# A nanobody against the strand face of a Cellulosimicrobium minor capsid protein

The site on this minor capsid protein from Cellulosimicrobium posed a problem of mixed chemistry. Built mostly from strands, it set aromatic and aliphatic side chains among amides and charges, so a nanobody (VHH) had to cover nonpolar surface without stranding the polar groups beside it. Every structure and binding verdict here came from computation, not experiment.

Target sequence: MRAKQVGRAVAQQLAAAGVGTWNPDGVFTAGQTAITLKQVPPNPDRVISVTVYNVDEDPDPRSVTQAWSVQVRTRAPGIPDEVDELADDAHDALECHHTQWPEGVFVQRAHRHNFAPIGPDGNRRHERVDNYRIITAR

Starting nanobody: QVQLQESGGGLVQAGGSLRLSCAASGTIGRILYSGWYRQAPGKERELVAGIMNNGDTLYADSVKSRFTISRDNAKNTVYLQMNSLKPEDTAVYYCAADVASDDDSNYWGQGTQVTVSS

Predicted starting complex, target first:
């Protein structure tokens, strides 16, 4: 399985749970929560950006298990609680055991290991960084 | 077991520089992510800078262009170069690391004090 396939599966799982809008080819409106890969766009104000940054493979050639490291960066305007709620909505969509995700991706476990606020940007939008370990089969 | 030890903190005048180090020791698996965090009195701990295993970095807006995170994989050490320091950078600085194959995966150092005088 490849990193972009996993990134798309995360993005589509978030969209399927109603946390945001996944549109890899399109433009987002100001009222949407944009789900993006790797990039935190200047608009809209509400963003969930997904970065896949590592894979560990089982050295046993018969194993189909891969362990992925995924960072979910969220941004929201208003008070700091708003980005925390968005990040927790993303967590509720992703934290799982033995779950079928979109793109034919079967997730044995997805777990958030660490999270922290990263402070506001220059436009009074708050950001949060949440780090996941995602174990896939196949 | 992984142990993280911060060093390089201290007292510096505004406009000055410090370099923080975070050395990892013990039974180290593969370090997947390292981050520098800070906590000022009465404030929530916040992420300052992070470095992912693929070399990608991220920074809080308040420190962009002034701070640089880097990694020396041969030494299992992560650095934070802090330039143009301001009094609002005063905090206890912590390093943390996510390590492959650990149940809790996330380890923290004990912290190093950085104090920036005006």
């Amino acid at each position: 399985m490849r990193a972009k396939q996993v990134g798309r599966a995360v993005a589509q799982q978030l969209a399927a749970a109603g946390v945001g809008t996944w549109n890899p080819d399109g433009v987002f409106t100001a009222g949407q929560t944009a789900i993006t890969l790797k990039q935190v766009p200047p608009n809209p104000d509400r963003v969930i950006s997904v970065t896949v940054y590592n894979v560990d493979e089982d050295p046993d050639p018969r194993s189909v298990t891969q362990a992925w490291s995924v960072q979910v960066r969220t941004r929201a305007p208003g008070i700091p609680d708003e980005v925390d709620e968005l990040a927790d909505d993303a967590h509720d969509a992703l934290e799982c055991h033995h779950t079928q995700w979109p793109e034919g991706v079967f997730v044995q476990r997805a777990h958030r290991h660490n999270f922290a606020p990263i402070g506001p940007d220059g436009n009074r939008r708050h950001e949060r960084v949440d780090n996941y370990r995602i174990i896939t089969a196949r | 077991q992984v142990q993280l030890q911060e060093s390089g903190g201290g007292l510096v005048q505004a406009g000055g520089s410090l370099r923080l180090s975070c050395a990892a020791s013990g039974t180290i698996g593969r370090i997947l992510y390292s981050g520098w965090y800070r906590q000022a009195p009465g404030k929530e701990r916040e992420l300052v800078a992070g470095i992912m295993n693929n070399g990608d970095t991220l920074y809080a807006d308040s420190v962009k262009s002034r701070f640089t995170i880097s990694r020396d994989n041969a030494k299992n050490t992560v650095y934070l170069q802090m330039n143009s320091l301001k009094p609002e950078d005063t905090a206890v600085y912590y390093c943390a690391a996510d390590v492959a194959s650990d149940d809790d995966s996330n380890y923290w150092g004990q912290g190093t004090q950085v104090t920036v005088s005006s």

Numbering runs sequentially along each chain, without an antibody scheme. Changes are always in the binder, and each mutant was built from and compared with the best design so far, called the reference.

## CDR3 and the target's N114

The first mutant carried N106H, at a CDR3 asparagine that rested against target N114. Think of N106H as a predicted downgrade to binding. The histidine kept that contact and added a hydrogen bond to N114, so the contacts did not explain the decline. The starting design remained the reference.

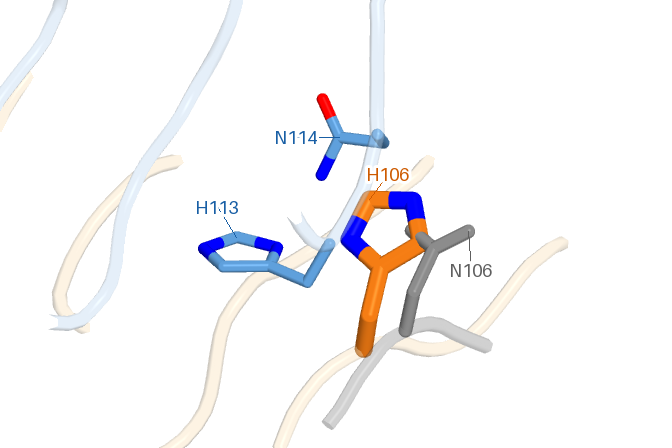
N106H beside target H113 and N114, with the old side chain gray, the new one orange and target residues blue. Only one of the repeated predictions is pictured each time, with dashes for its possible hydrogen bonds; a bond that most other predictions lack is treated as absent in the text.

D103N replaced a CDR3 aspartate that had no lasting contact with the target. This mutant was predicted to bind more strongly than the reference, and it took over that role. The asparagine made no regular contact either. Removing a negative charge may have helped, but the contacts offered no explanation.

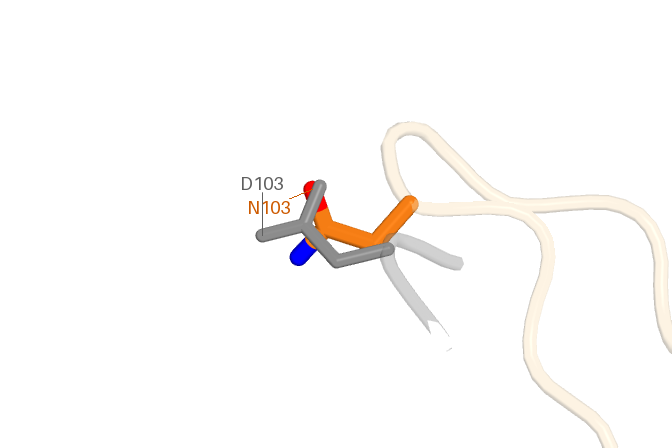
D103N, with no target residue near enough to be drawn.

## CDR1, CDR2 and the central strands

Y33R and N53R came together. The binder's Y33, in CDR1, had lain against target Y53, while its N53, in CDR2, touched and hydrogen-bonded to target N54. The mutant was by far the weaker predicted binder and was dropped. It could not be placed reliably on the target. Long cationic side chains may have suited this uncharged patch poorly, though their effects could not be separated here.

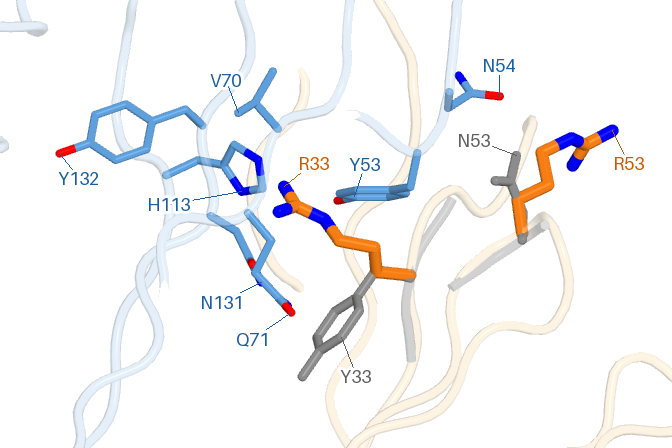
Y33R and N53R laid onto the earlier pose, near target Y53, N54 and Q71.

L58Y altered a CDR2 leucine that sat against target I118. Think of it as a large downgrade in modelled binding; the leucine stayed. No dependable binding arrangement emerged, perhaps because a bulkier, hydroxyl-bearing ring could not fit where two aliphatic side chains had met.

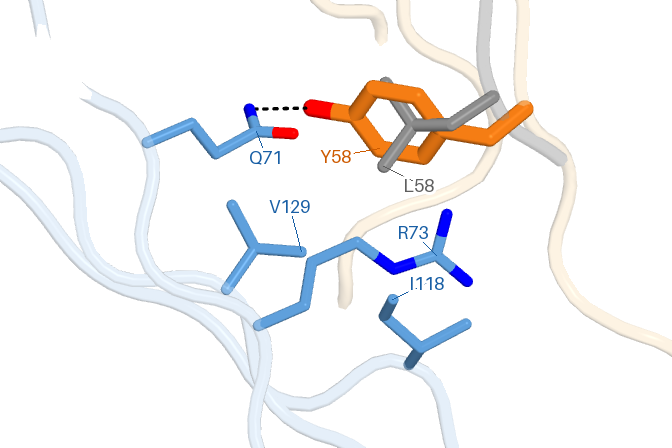
L58Y with target Q71, R73, I118 and V129.

## CDR1 and CDR3 across the sheet

The next mutant combined L32P in CDR1 with N106W in CDR3, where the old residues touched target N54 and N114, respectively. It was predicted to bind more strongly and became the reference. P32 met target Y53 as well as N54, and W106 spread over target H113, N114 and N131. The binder's M52 also reached target T51, and its D98 switched hydrogen-bond partners from target N114 to Y53. Proline may have stiffened the loop while tryptophan covered more surface, but neither could be credited alone.

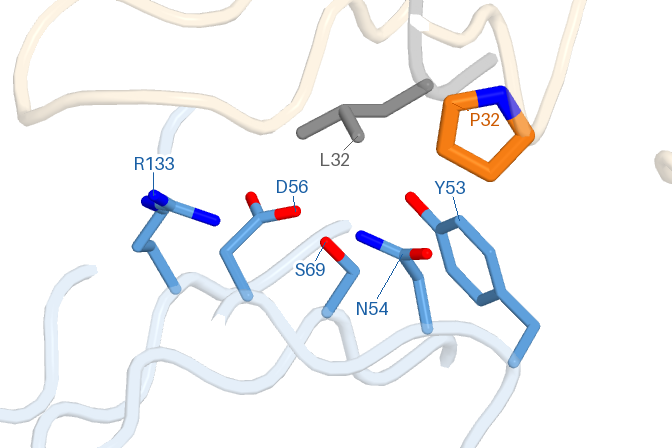
L32P among target Y53, N54, D56, S69 and R133.

R30H and W106K replaced a CDR1 arginine hydrogen-bonded to target N54 and the tryptophan lying across target H113, N114 and N131. This mutant was much the weaker binder in the prediction and was set aside. H30 still bonded to target N54, but K106 touched only N114. The binder's D98 returned from target Y53 to N114, and its M52 and A60 lost target T51 and I118, respectively. The interface seemed to have shifted, and either change could have been responsible.

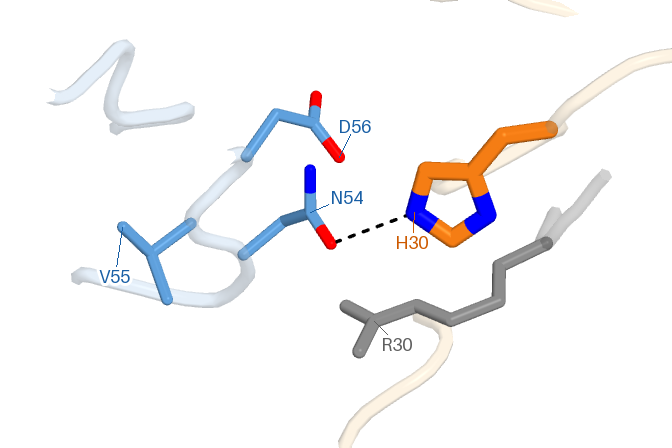
R30H beside target N54, V55 and D56.

N103D restored the original aspartate where the asparagine now just grazed target R109. Think of it as a neutral change for predicted binding, which left N103 in place. D103 formed a salt bridge with R109, but exposed ion pairs often gain little over contact with water. The earlier advantage of asparagine apparently depended on the surrounding design.

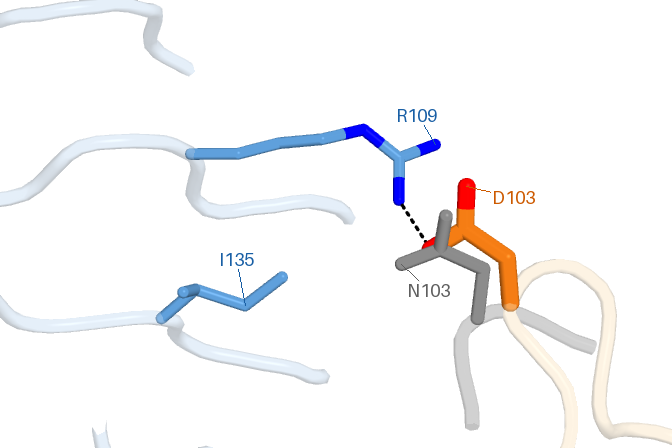
N103D near target R109 and I135.

P32K and Y33R changed neighboring CDR1 residues that both touched target Y53, with the proline also meeting target N54. Predicted binding fell far below that of the reference, which was kept. The complex had no trustworthy geometry. Exchanging compact rings for flexible, charged chains probably disrupted the packing around Y53.

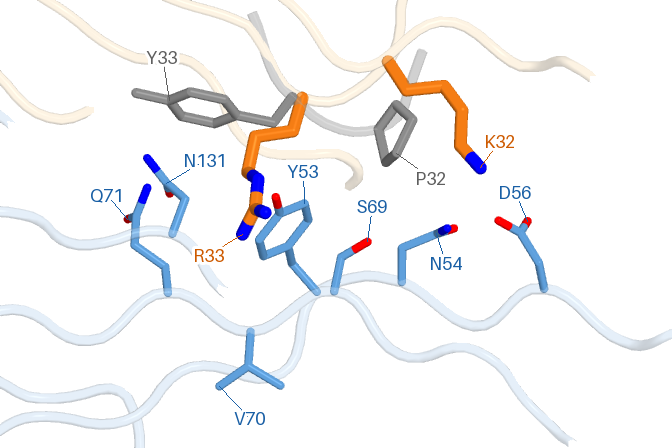
P32K and Y33R laid onto the earlier pose, near target Y53, N54, D56 and Q71.

W106T put a small polar residue in place of the indole covering target H113, N114 and N131. The mutant was predicted to be neither appreciably stronger nor weaker, so tryptophan stayed. T106 hydrogen-bonded to H113 and N114, and the binder's D104 gained a salt bridge with target R133. Meanwhile, binder M52 lost target T51, and D98 lost its bond to target Y53. New polar contacts may have offset the lost coverage; bulk was evidently not required here.

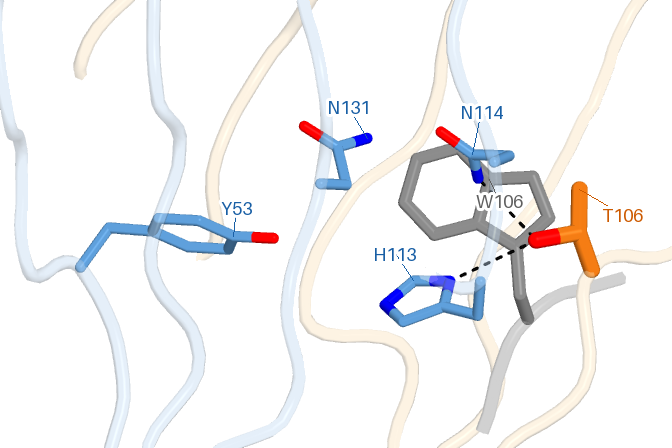
W106T with target Y53, H113, N114 and N131.

## Around the target's Y53 and Q71

Y33S removed the CDR1 ring that leaned on target Y53. Think of this as a major downgrade to predicted binding, and one that was not retained. Serine still touched Y53, but framework residues L47 and A60 both lost target I118. The tyrosine may therefore have helped seat the whole nanobody.

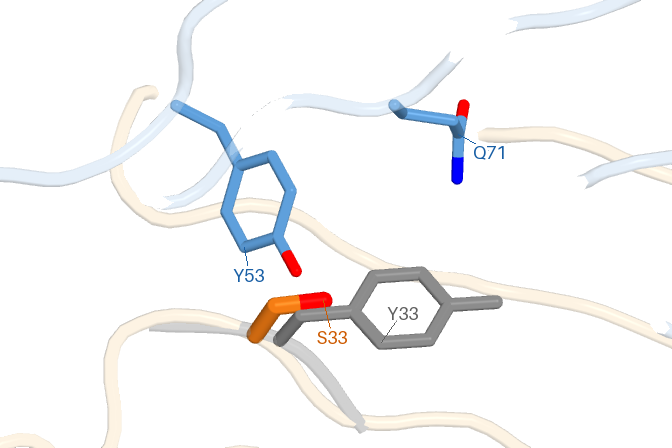
Y33S beside target Y53 and Q71.

M52H changed the CDR2 methionine nestled against target T51, Y53 and Q71. The mutant was predicted to bind far less strongly than the reference and was discarded. Its placement on the target was uncertain. Histidine's polar nitrogens may have lacked partners in a spot that had accommodated a nonpolar chain.

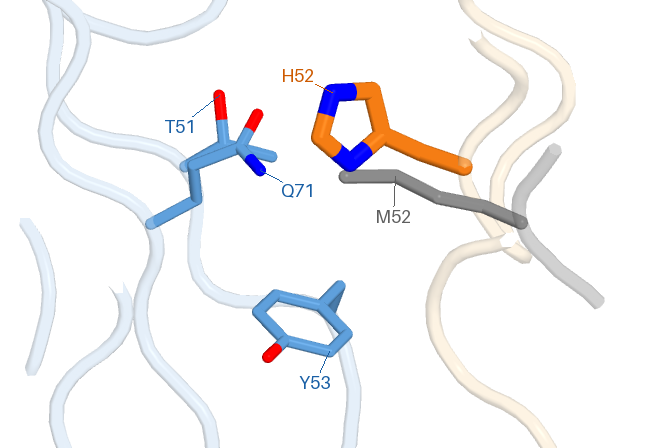
M52H with target T51, Y53 and Q71.

Y33D, at the tyrosine contacting target Y53, was paired with D102L, at a CDR3 aspartate with no persistent partner. This mutant was the weaker predicted binder, and the reference stood. D33 touched Y53 and hydrogen-bonded to target Q71, while L102 lay along target D56, E57 and D58. These additions may have partly compensated for the missing ring, though neither change was tested alone.

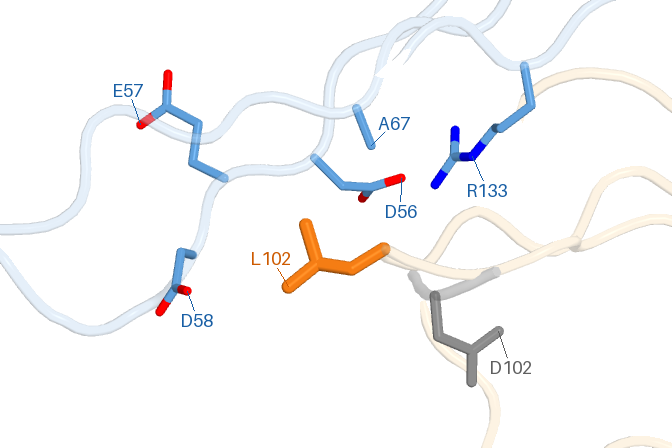
D102L near target D56, E57, D58, A67 and R133.

R30T and M52F replaced the arginine bonded to target N54 and the methionine touching target T51, Y53 and Q71. Think of the pair as a predicted upgrade, which made this mutant the reference. T30 had no consistent target contact, while F52 kept the methionine's partners. A rigid nonpolar ring plausibly filled that space better, although removing the arginine could also have contributed.

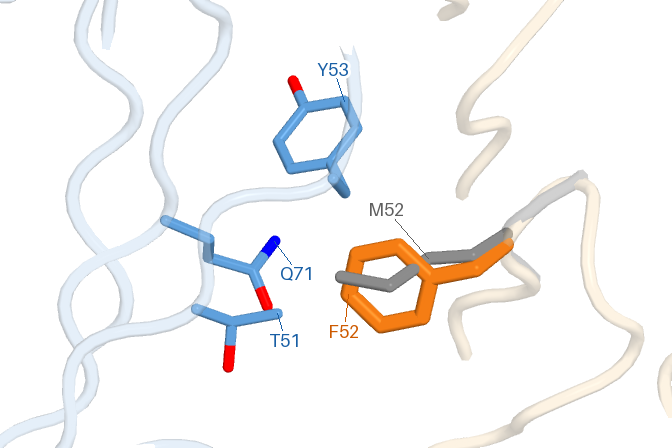
M52F against target T51, Y53 and Q71.

F52H and Y59H both lay in CDR2, where the phenylalanine covered target T51, Y53 and Q71 and the tyrosine only brushed target I118. Expected binding was far weaker than for the reference, so neither change was kept. No convincing complex emerged. Echoing M52H, this suggested that position 52 needed nonpolar character more than a ring, though the share due to Y59H was unknown.

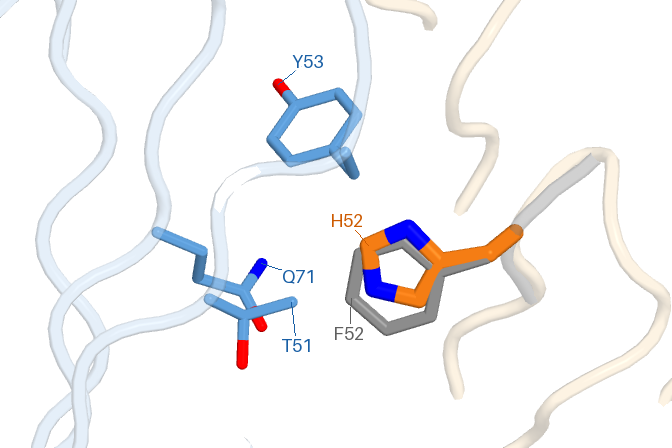
F52H laid onto the earlier pose, with target T51, Y53 and Q71.

Y33R was then made alone, at the tyrosine still resting on target Y53. This mutant was much the weaker predicted binder, and the reference was unchanged. Again the nanobody found no reliable position. Arginine here was thus sufficient to upset the modelled interface, probably by replacing aromatic packing with a poorly accommodated charge.

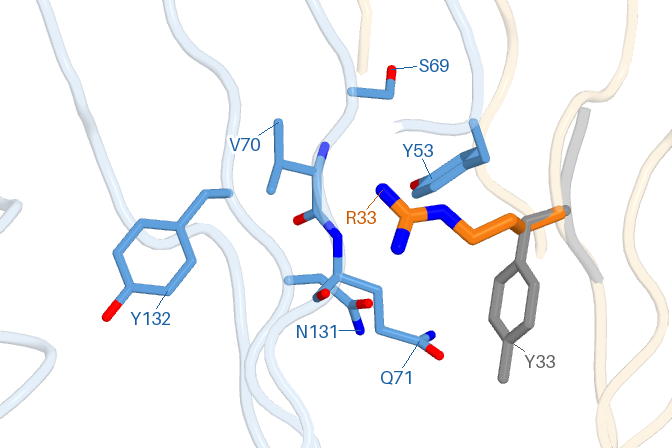
Y33R laid onto the earlier pose, near target Y53, S69, Q71 and N131.

## What the target wants from a binder

The best design carried R30T, L32P, M52F, D103N and N106W. It was predicted to bind far better than the start, with a confidently modelled interface.

Final nanobody: QVQLQESGGGLVQAGGSLRLSCAASGTIGTIPYSGWYRQAPGKERELVAGIFNNGDTLYADSVKSRFTISRDNAKNTVYLQMNSLKPEDTAVYYCAADVASDNDSWYWGQGTQVTVSS

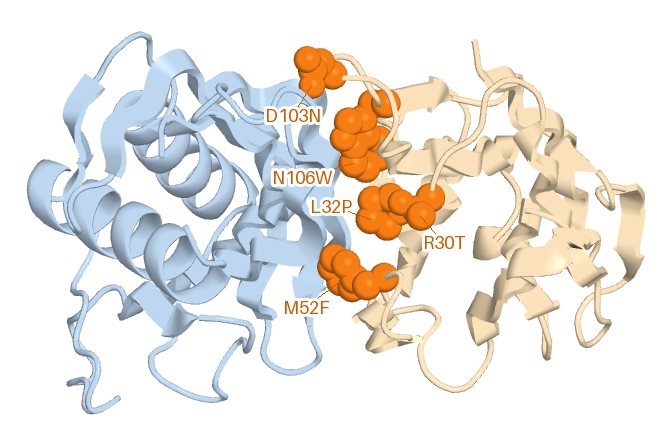
The final complex, with the target pale blue, the binder pale orange and side chains that differ from the start as orange spheres.

The predictions favored surrounding target Y53 with uncharged packing: tyrosine at binder position 33, nonpolar phenylalanine or methionine at 52, and proline at 32, though proline and phenylalanine each arrived with another change. The binder's D98 added hydrogen bonds to target Y53 and S69. Toward target H113 and N114, position 106 accepted either a broad tryptophan or a hydrogen-bonding threonine.

The framework supplied another modelled anchor, left untested by mutation. Binder L47 made a backbone hydrogen bond to target P117 and touched I118 and V129, while binder Y37, E44, E46, A60 and D61 lined the target stretch from A116 to G122.

The predictions argued against arginine or serine at binder position 33, histidine at 52 and tyrosine at 58. Aspartate at 33 and lysine at 32 or 106 were suspect, but appeared only in pairs. An extra hydrogen bond or salt bridge at the edge did not by itself improve predicted binding, so the packing around target Y53 deserved protection first.